Researcher: One glutamate on a target helix has a nanobody arginine and tryptophans gathered around it. The target is a transcriptional regulator from Clostridioides difficile, possibly just one domain of it.

The target sequence is MNNRIRQLRELKKLTQVDFGEVLGMTKNEIYNLESGRTKIKEKDIKLIISTFKVSETWLREGKGEIFKKGYEDDKKIAEITTLFMKLTPSLQDYALQQIKDLEKLQTLFIKDIRKSLK

The starting nanobody is DVQLQESGGGLVQAGGSLRLSCAASGSILSIIVIGWWRQAPGKEREFVARILDAGLTYLADSVKGRFTISIDSAENTLALQMNRLKPEDTAVYYCFAYSGSLYWGQGTQVTVSS

Modelled complex:
């Protein structure tokens, strides 16, 4: 597990300082986790998984893909790519704009639903 | 790029409350993590709290039960509600964001008098 945390950090091109700043940990805490000097707490495992969308099975056991992939998400991306490439350039532009608008709308709804009382 | 601006710092008596705000602008839709670190004079930076893009919050043990972190999506601001403040909470509070790169605010001073 410890070397897989290091692999994740290097894949994201983060220093130990930067990786710690994202996770709420010091450089020394990251160094100790990566070297095996400190046992990884369950809290830290869940934090890494949720922050970087990492597969729990890969992080804990080294099995499967590094990043969490939903079966449905993989199918949707493949289908979108195929359909998009069949469109004319003008219809590609239209489709891209609709996706941008949906992304913006989704982000606003998620923030509104999860905000605390004002 | 993401720009962050803190506000709401000041002087408060022990036991009092303050609410910090962090206004985010620029490429804010790409933010994965947003939160607060603090630095007291002569000490290293200390993690305070953060929110992930899925809304999951995480607070340092030293502030749990006293501090609350939230997002105001109408104003694109991150808030830190600080209750039951102690002199040990005296620090410069920095807003930070991660979007594949790290971005920092300039900091706001919080001073808690005994």
């Amino acid at each position: 597990m410890n070397n897989r945390i290091r692999q994740l950090r290097e894949l994201k091109k983060l220093t130990q300082v930067d990786f710690g700043e994202v996770l709420g940990m010091t450089k020394n805490e990251i160094y100790n986790l990566e070297s095996g000097r400190t046992k990884i707490k369950e809290k830290d495992i869940k934090l890494i998984i949720s922050t970087f969308k990492v597969s729990e099975t890969w992080l804990r056991e080294g099995k499967g893909e590094i990043f969490k992939k939903g079966y449905e998400d993989d199918k949707k991306i493949a289908e979108i790519t195929t359909l998009f490439m069949k469109l004319t350039p003008s219809l590609q532009d239209y489709a891209l704009q609709q996706i941008k608008d949906l992304e913006k709308l989704q982000t606003l709804f998620i923030k509104d639903i999860r905000k605390s009382l004002k | 790029d993401v720009q962050l601006q803190e506000s709401g710092g000041g002087l408060v008596q022990a036991g009092g409350s303050l609410r910090l705000s962090c206004a985010a602008s620029g490429s804010i839709l790409s933010i994965i993590v947003i939160g607060w670190w603090r630095q007291a004079p002569g000490k290293e930076r200390e993690f305070v709290a953060r929110i992930l893009d899925a809304g999951l919050t995480y607070l340092a043990d030293s502030v749990k039960g006293r501090f609350t972190i939230s997002i105001d999506s109408a104003e694109n601001t991150l808030a830190l509600q600080m209750n039951r403040l102690k002199p040990e909470d005296t620090a410069v509070y920095y807003c930070f964001a991660y979007s594949g790169s790290l971005y920092w605010g300039q900091g706001t001073q919080v001073t808690v008098s005994s």

How do they meet?

Modeller: That glutamate is Glu21, numbering each chain sequentially rather than by an antibody scheme. It forms a salt bridge with framework Arg45 and lies against Trp37 and Trp104. The nanobody's CDR2 faces the target's Leu47 to Lys53, while CDR3 covers Leu14, Asp18, Val22 and Phe52. All structures and binding effects here are computed from modelled interfaces, not measured. Each round is compared with the template, the best design so far.

Researcher: What does R50V in CDR2 do?

Modeller: It is predicted to weaken binding greatly. Arg50 lies along the target's Leu47 and hydrogen-bonds to Thr51, whereas the variant finds no reliable binding position. Valine probably lacks the reach, and its side chain cannot hydrogen-bond.

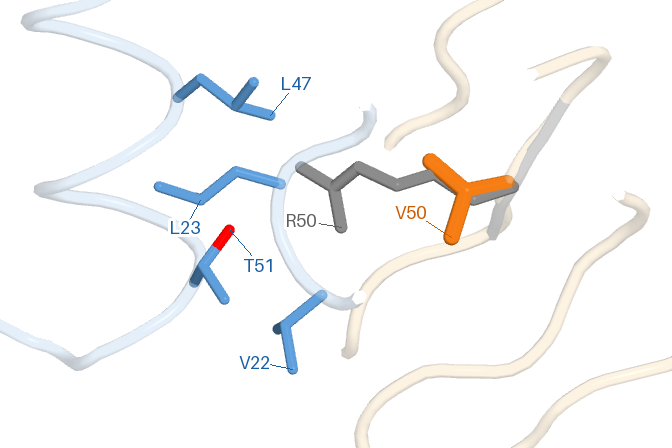
R50V laid onto the earlier pose near target Val22, Leu23, Leu47 and Thr51, with the old side chain gray, the new one orange and target residues blue. Throughout, dashed lines are the polar contacts of just the one model drawn; only those that persist from model to model count as bonds in the text.

Researcher: And S99N with L102I, both in CDR3?

Modeller: The pair is predicted to strengthen binding and becomes the template. Ser99 had no stable partner, but Asn99 rests on the target's Ala78. Ile102 covers Asp18 and Val22 as leucine did. The nanobody also shifts, bringing its Phe96 against Glu21 and Val22. The added packing may explain the gain, though neither edit can be credited alone.

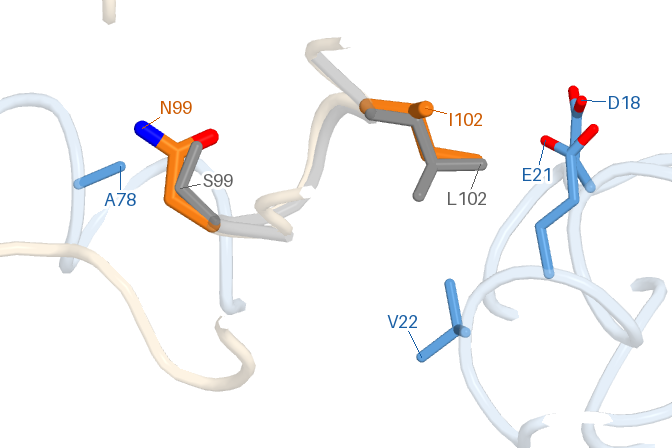
S99N and L102I near target Asp18, Glu21, Val22 and Ala78, with the old binder laid onto the new pose.

Researcher: What if that asparagine then becomes glycine, N99G?

Modeller: That is expected to hurt, so Asn99 stays. The contact with the target's Ala78 disappears and the pose moves. A side chain here seems useful, and glycine may also loosen the loop.

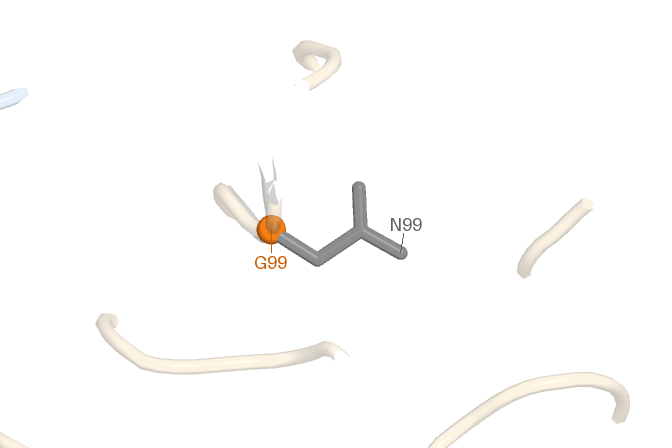
N99G with the old binder laid onto the new pose, and no target residue close enough to draw.

Researcher: How does a round with S27M, A54G and G100A fare?

Modeller: It is predicted to be beneficial, and all three edits are carried forward. In CDR3, Gly100 only grazed the target's Asp74 and Lys75, while alanine's methyl group settles against them. In CDR1, Met27 gives up serine's hydrogen bond to Thr82 and just brushes Met85, but the backbone of neighbouring Gly26 now bonds to Thr82. The nanobody's Ile28 also meets Thr81 and its Asp1 pairs with Lys86, although its Leu52 leaves Thr51. Position 54 in CDR2 has no steady contact either way. A broader hold on this helical stretch is a plausible reason for the joint gain.

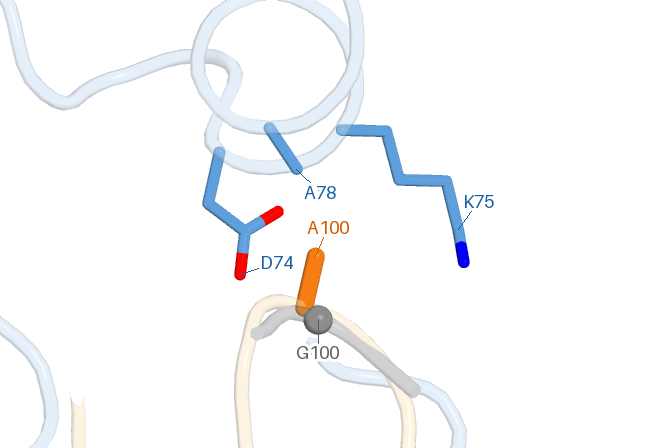
G100A beside target Asp74, Lys75 and Ala78.

Researcher: What about a longer side chain there, A100M?

Modeller: It is expected to hurt badly. Methionine fails to keep alanine's contacts with the target's Asp74 and Lys75, and the bond from binder Gly26 to Thr82 goes too. Binder Leu52 regains Thr51, but that does not compensate. I infer that there is room for a methyl group and little more, so Ala100 remains.

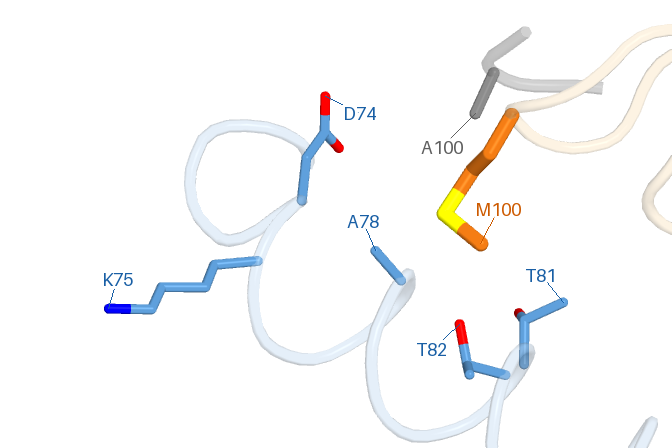
A100M near target Asp74, Lys75, Ala78, Thr81 and Thr82.

Researcher: Suppose I31R in CDR1 is combined with R50K.

Modeller: Together they are predicted to be strongly deleterious. Ile31 skimmed the target's Thr81, and Arg31 merely skims Ile77. Arg50 lies on Leu23 and Leu47 in this template, whereas lysine hydrogen-bonds to Thr51 and the Val22 backbone. Other contacts appear, including a bond from binder Tyr58 to Ser50, but the salt bridges from binder Asp1 to Lys86 and binder Asp53 to Lys53 are lost. Those losses may outweigh the new bonds, though the blame cannot be divided between the edits.

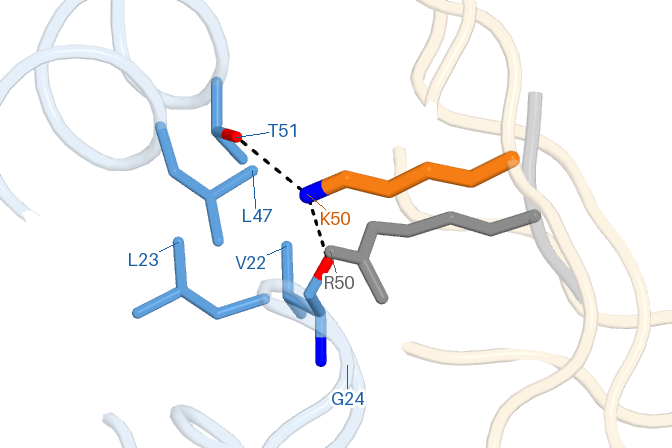
R50K near target Val22, Leu23, Gly24, Leu47 and Thr51.

Researcher: What happens with D53N in CDR2?

Modeller: Binding is predicted to weaken sharply. The nanobody's Asp53 forms a salt bridge with the target's Lys53, and with asparagine the complex has no dependable arrangement. The two side chains are nearly the same size, which points to the negative charge as the important feature.

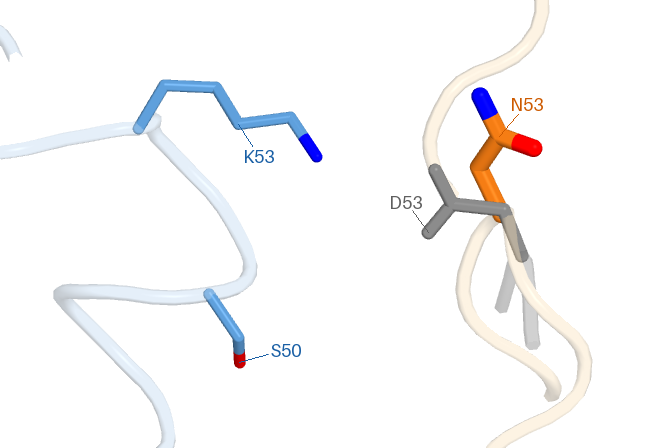
D53N beside target Ser50 and Lys53.

Researcher: And Y98K in CDR3?

Modeller: A large predicted weakening of binding follows. Tyr98 lies against the target's Val22 and Phe52, and the lysine variant cannot be placed with confidence. A flexible, charged chain is probably a poor substitute for a ring on this hydrophobic patch.

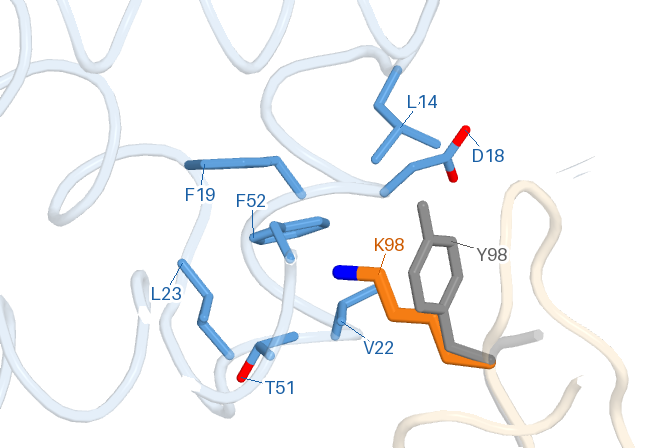
Y98K laid onto the earlier pose near target Leu14, Val22, Leu23 and Phe52.

Researcher: How do R50T and N99I work together?

Modeller: They are expected to hurt considerably. The template has Arg50 on the target's Leu23 and Leu47 and Asn99 on Ala78, but no convincing complex emerges for the variant. Threonine is short and branched like the earlier valine, so it could account for the loss, leaving isoleucine's own effect unknown.

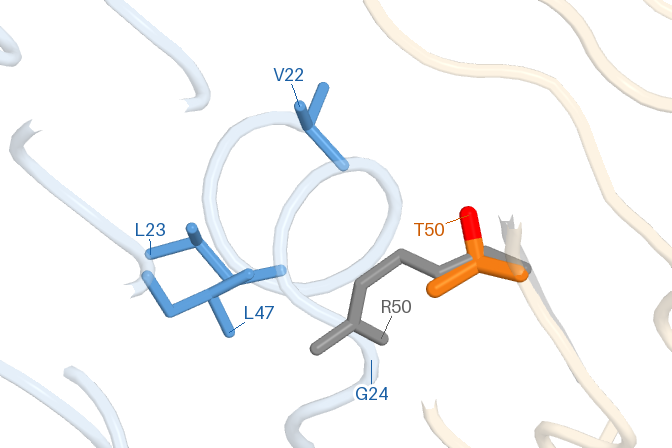
R50T laid onto the earlier pose near target Val22, Leu23, Gly24 and Leu47.

Researcher: What comes of I32D, L52I and A100G?

Modeller: The combination is predicted to be deleterious. In CDR1, Ile32 had no lasting contact, while Asp32 gains a hydrogen bond to the target's Tyr71 and a salt bridge with Lys75. Ile52 rests on Ser50 as leucine did. However, Gly100 only brushes Lys75, the pose shifts, and binder Asp1, Gly26 and Ile28 lose Lys86, Thr82 and Thr81 respectively. The new polar contacts apparently do not repay that lost hold, and the template stands.

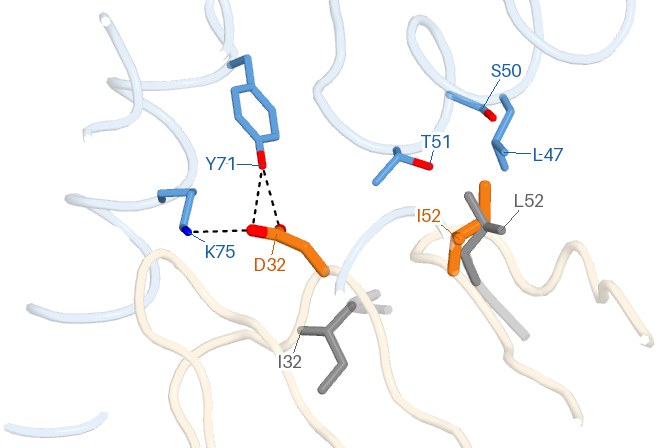
I32D and L52I near target Leu47, Ser50, Thr51, Tyr71 and Lys75.

Researcher: What about G26I, A100H and I102H?

Modeller: That round is predicted to weaken binding severely. With no trustworthy pose, I can only say what is at stake: Gly26's backbone bond to the target's Thr82, Ala100's fit against Asp74 and Lys75, and Ile102's cover over Asp18 and Val22. Histidine may be too bulky at 100, as methionine seemed to be, but any of the edits could contribute.

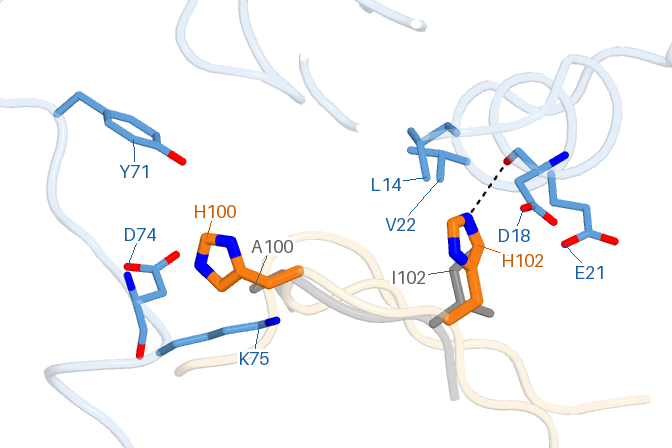
A100H and I102H near target Asp18, Val22, Asp74 and Lys75.

Researcher: How does an aromatic residue do at position 50, with R50W?

Modeller: It is expected to do a great deal of harm. Arginine's contacts with the target's Leu23 and Leu47 give way to an unresolved pose. Bulk alone evidently does not suffice, and a rigid ring may not fit where a slender chain with a polar tip does.

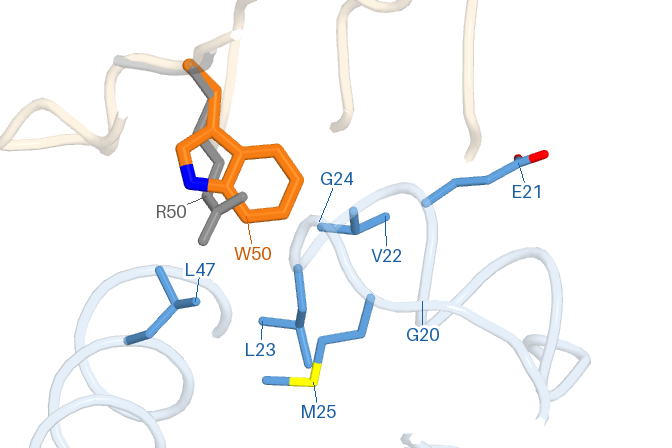
R50W laid onto the earlier pose near target Val22, Leu23, Gly24, Met25 and Leu47.

Researcher: And Y58K, also in CDR2?

Modeller: This edit is expected to help, and it joins the template. Tyr58 leaned on the target's Leu47, while Lys58 hydrogen-bonds to the backbone of Leu23 and Gly24. Those residues lie where a helix runs into a loop, and exposed carbonyl oxygens at a helix end are good partners for a positive amine. That likely suits the position better than the ring did.

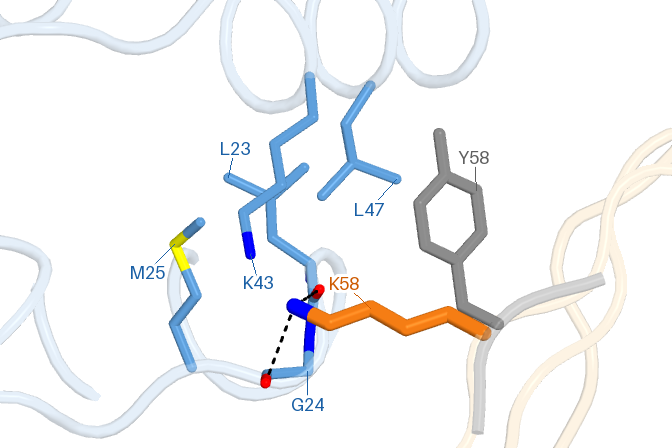
Y58K near target Leu23, Gly24, Met25, Lys43 and Leu47.

Researcher: What do R50G and Y98S do to that template?

Modeller: They are predicted to be highly deleterious. Arg50 now hydrogen-bonds to the target's Thr51 and the Val22 backbone, and Tyr98 still covers Val22 and Phe52. With both cut short, no credible binding position remains, presumably because neither small residue can reach those partners.

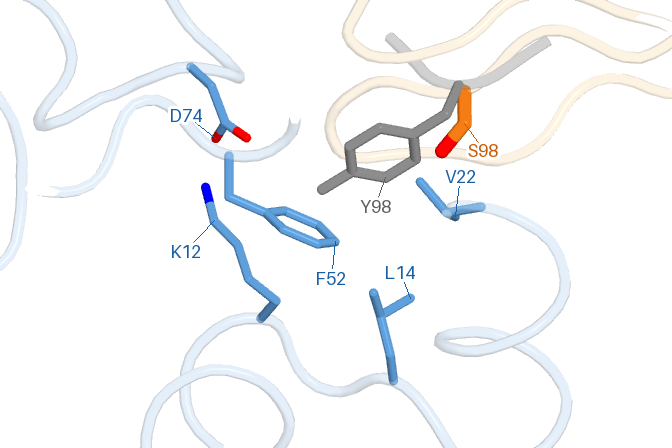
Y98S laid onto the earlier pose near target Leu14, Val22 and Phe52.

Researcher: What about leucines in CDR3, F96L and N99L?

Modeller: The pair is expected to hurt substantially. Phe96 touched the target's Glu21 and Val22, whereas Leu96 keeps only Glu21. Leu99 adds Ile77 to asparagine's contact with Ala78, and binder Val33 meets Val22, but Arg50 loses its bond to the Val22 backbone. Disruption around Val22 may matter more than the added hydrophobic contact, though neither edit is isolated.

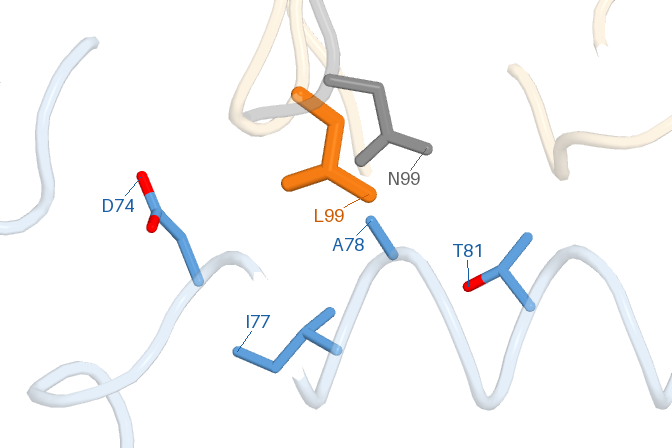
N99L near target Asp74, Ile77, Ala78 and Thr81.

Researcher: How does Y98F compare?

Modeller: It is predicted to weaken binding markedly, with the pose left uncertain. Phenylalanine keeps the ring that meets the target's Val22 and Phe52 and lacks only the hydroxyl. That group therefore seems important, but tyrosine's contacts do not show why.

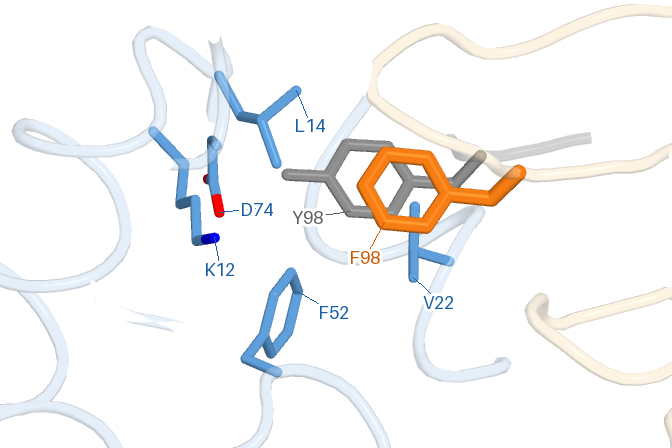
Y98F near target Lys12, Leu14, Val22, Phe52 and Asp74.

Researcher: And L56F in CDR2?

Modeller: It is predicted to be neutral, so the template keeps leucine. Leu56 hardly reaches the target's Ser50, while phenylalanine lies against both Ser50 and Leu47. The extra contact brings no clear benefit, perhaps because it is at the edge of the interface.

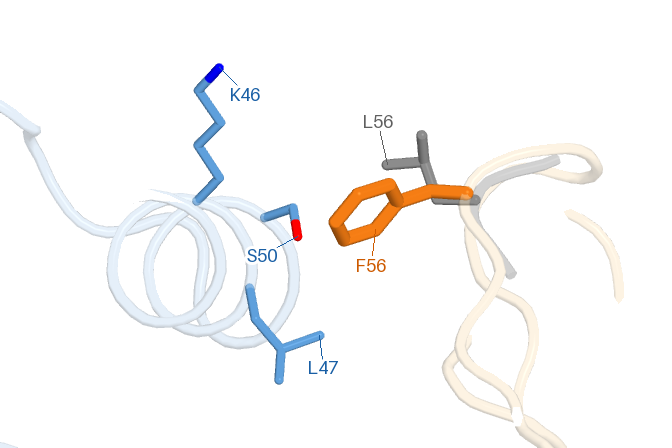
L56F near target Lys46, Leu47 and Ser50.

Researcher: What is the effect of G26R, R50M and L52Y?

Modeller: They are expected to hurt heavily. In the template, Gly26 bonds to the target's Thr82, Arg50 to Val22 and Thr51, and Leu52 rests on Ser50. The variant has no well-defined pose. Methionine is long but lacks arginine's hydrogen-bond donors, which is one possible cause alongside the added bulk at 26 and 52.

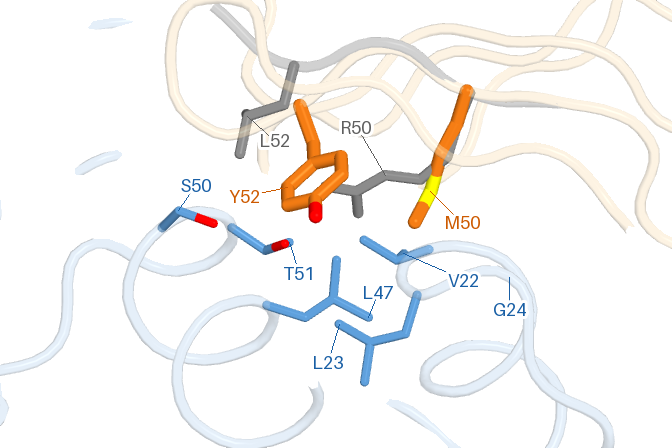
R50M and L52Y laid onto the earlier pose near target Val22, Leu47, Ser50 and Thr51.

Researcher: Which design comes out best overall?

Modeller: The one carrying S27M, A54G, Y58K, S99N, G100A and L102I. It is predicted to bind far more strongly than the start, with moderate confidence in the modelled interface.

Its sequence is DVQLQESGGGLVQAGGSLRLSCAASGMILSIIVIGWWRQAPGKEREFVARILDGGLTKLADSVKGRFTISIDSAENTLALQMNRLKPEDTAVYYCFAYNASIYWGQGTQVTVSS

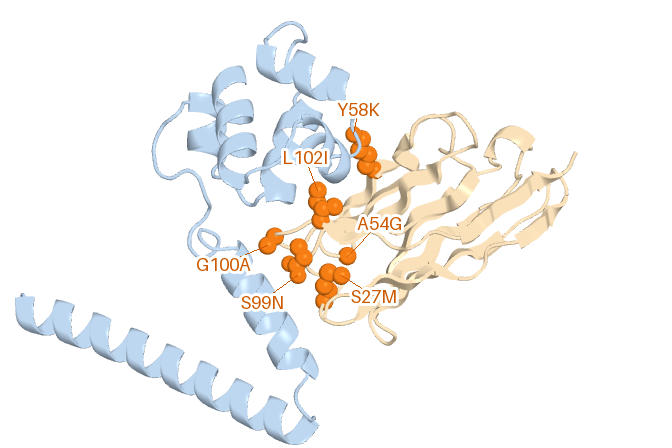
The final complex, with the target pale blue, the binder pale orange and side chains that differ from the start as orange spheres.

Researcher: So what does this target want from a binder?

Modeller: The predictions favor surrounding the target's Glu21 and Val22. Framework Trp37, Arg45 and Trp104 hold Glu21, though they were never varied, while CDR3 supplies Phe96, Ile102 and Tyr98, the last with its hydroxyl intact. In CDR2, they favor arginine at 50 for Thr51 and the Val22 backbone, a negative charge at 53 for Lys53, and lysine at 58 for the backbone of Leu23 and Gly24. Along the target's Asp74 to Met85, they favor a close fit from Asn99, a small Ala100, the Gly26 backbone and Ile28.

They argue against replacing Arg50 or Tyr98, neutralizing Asp53, removing the side chain at 99 or putting bulk at 100. New contacts are not expected to help much if they come at the cost of these established ones.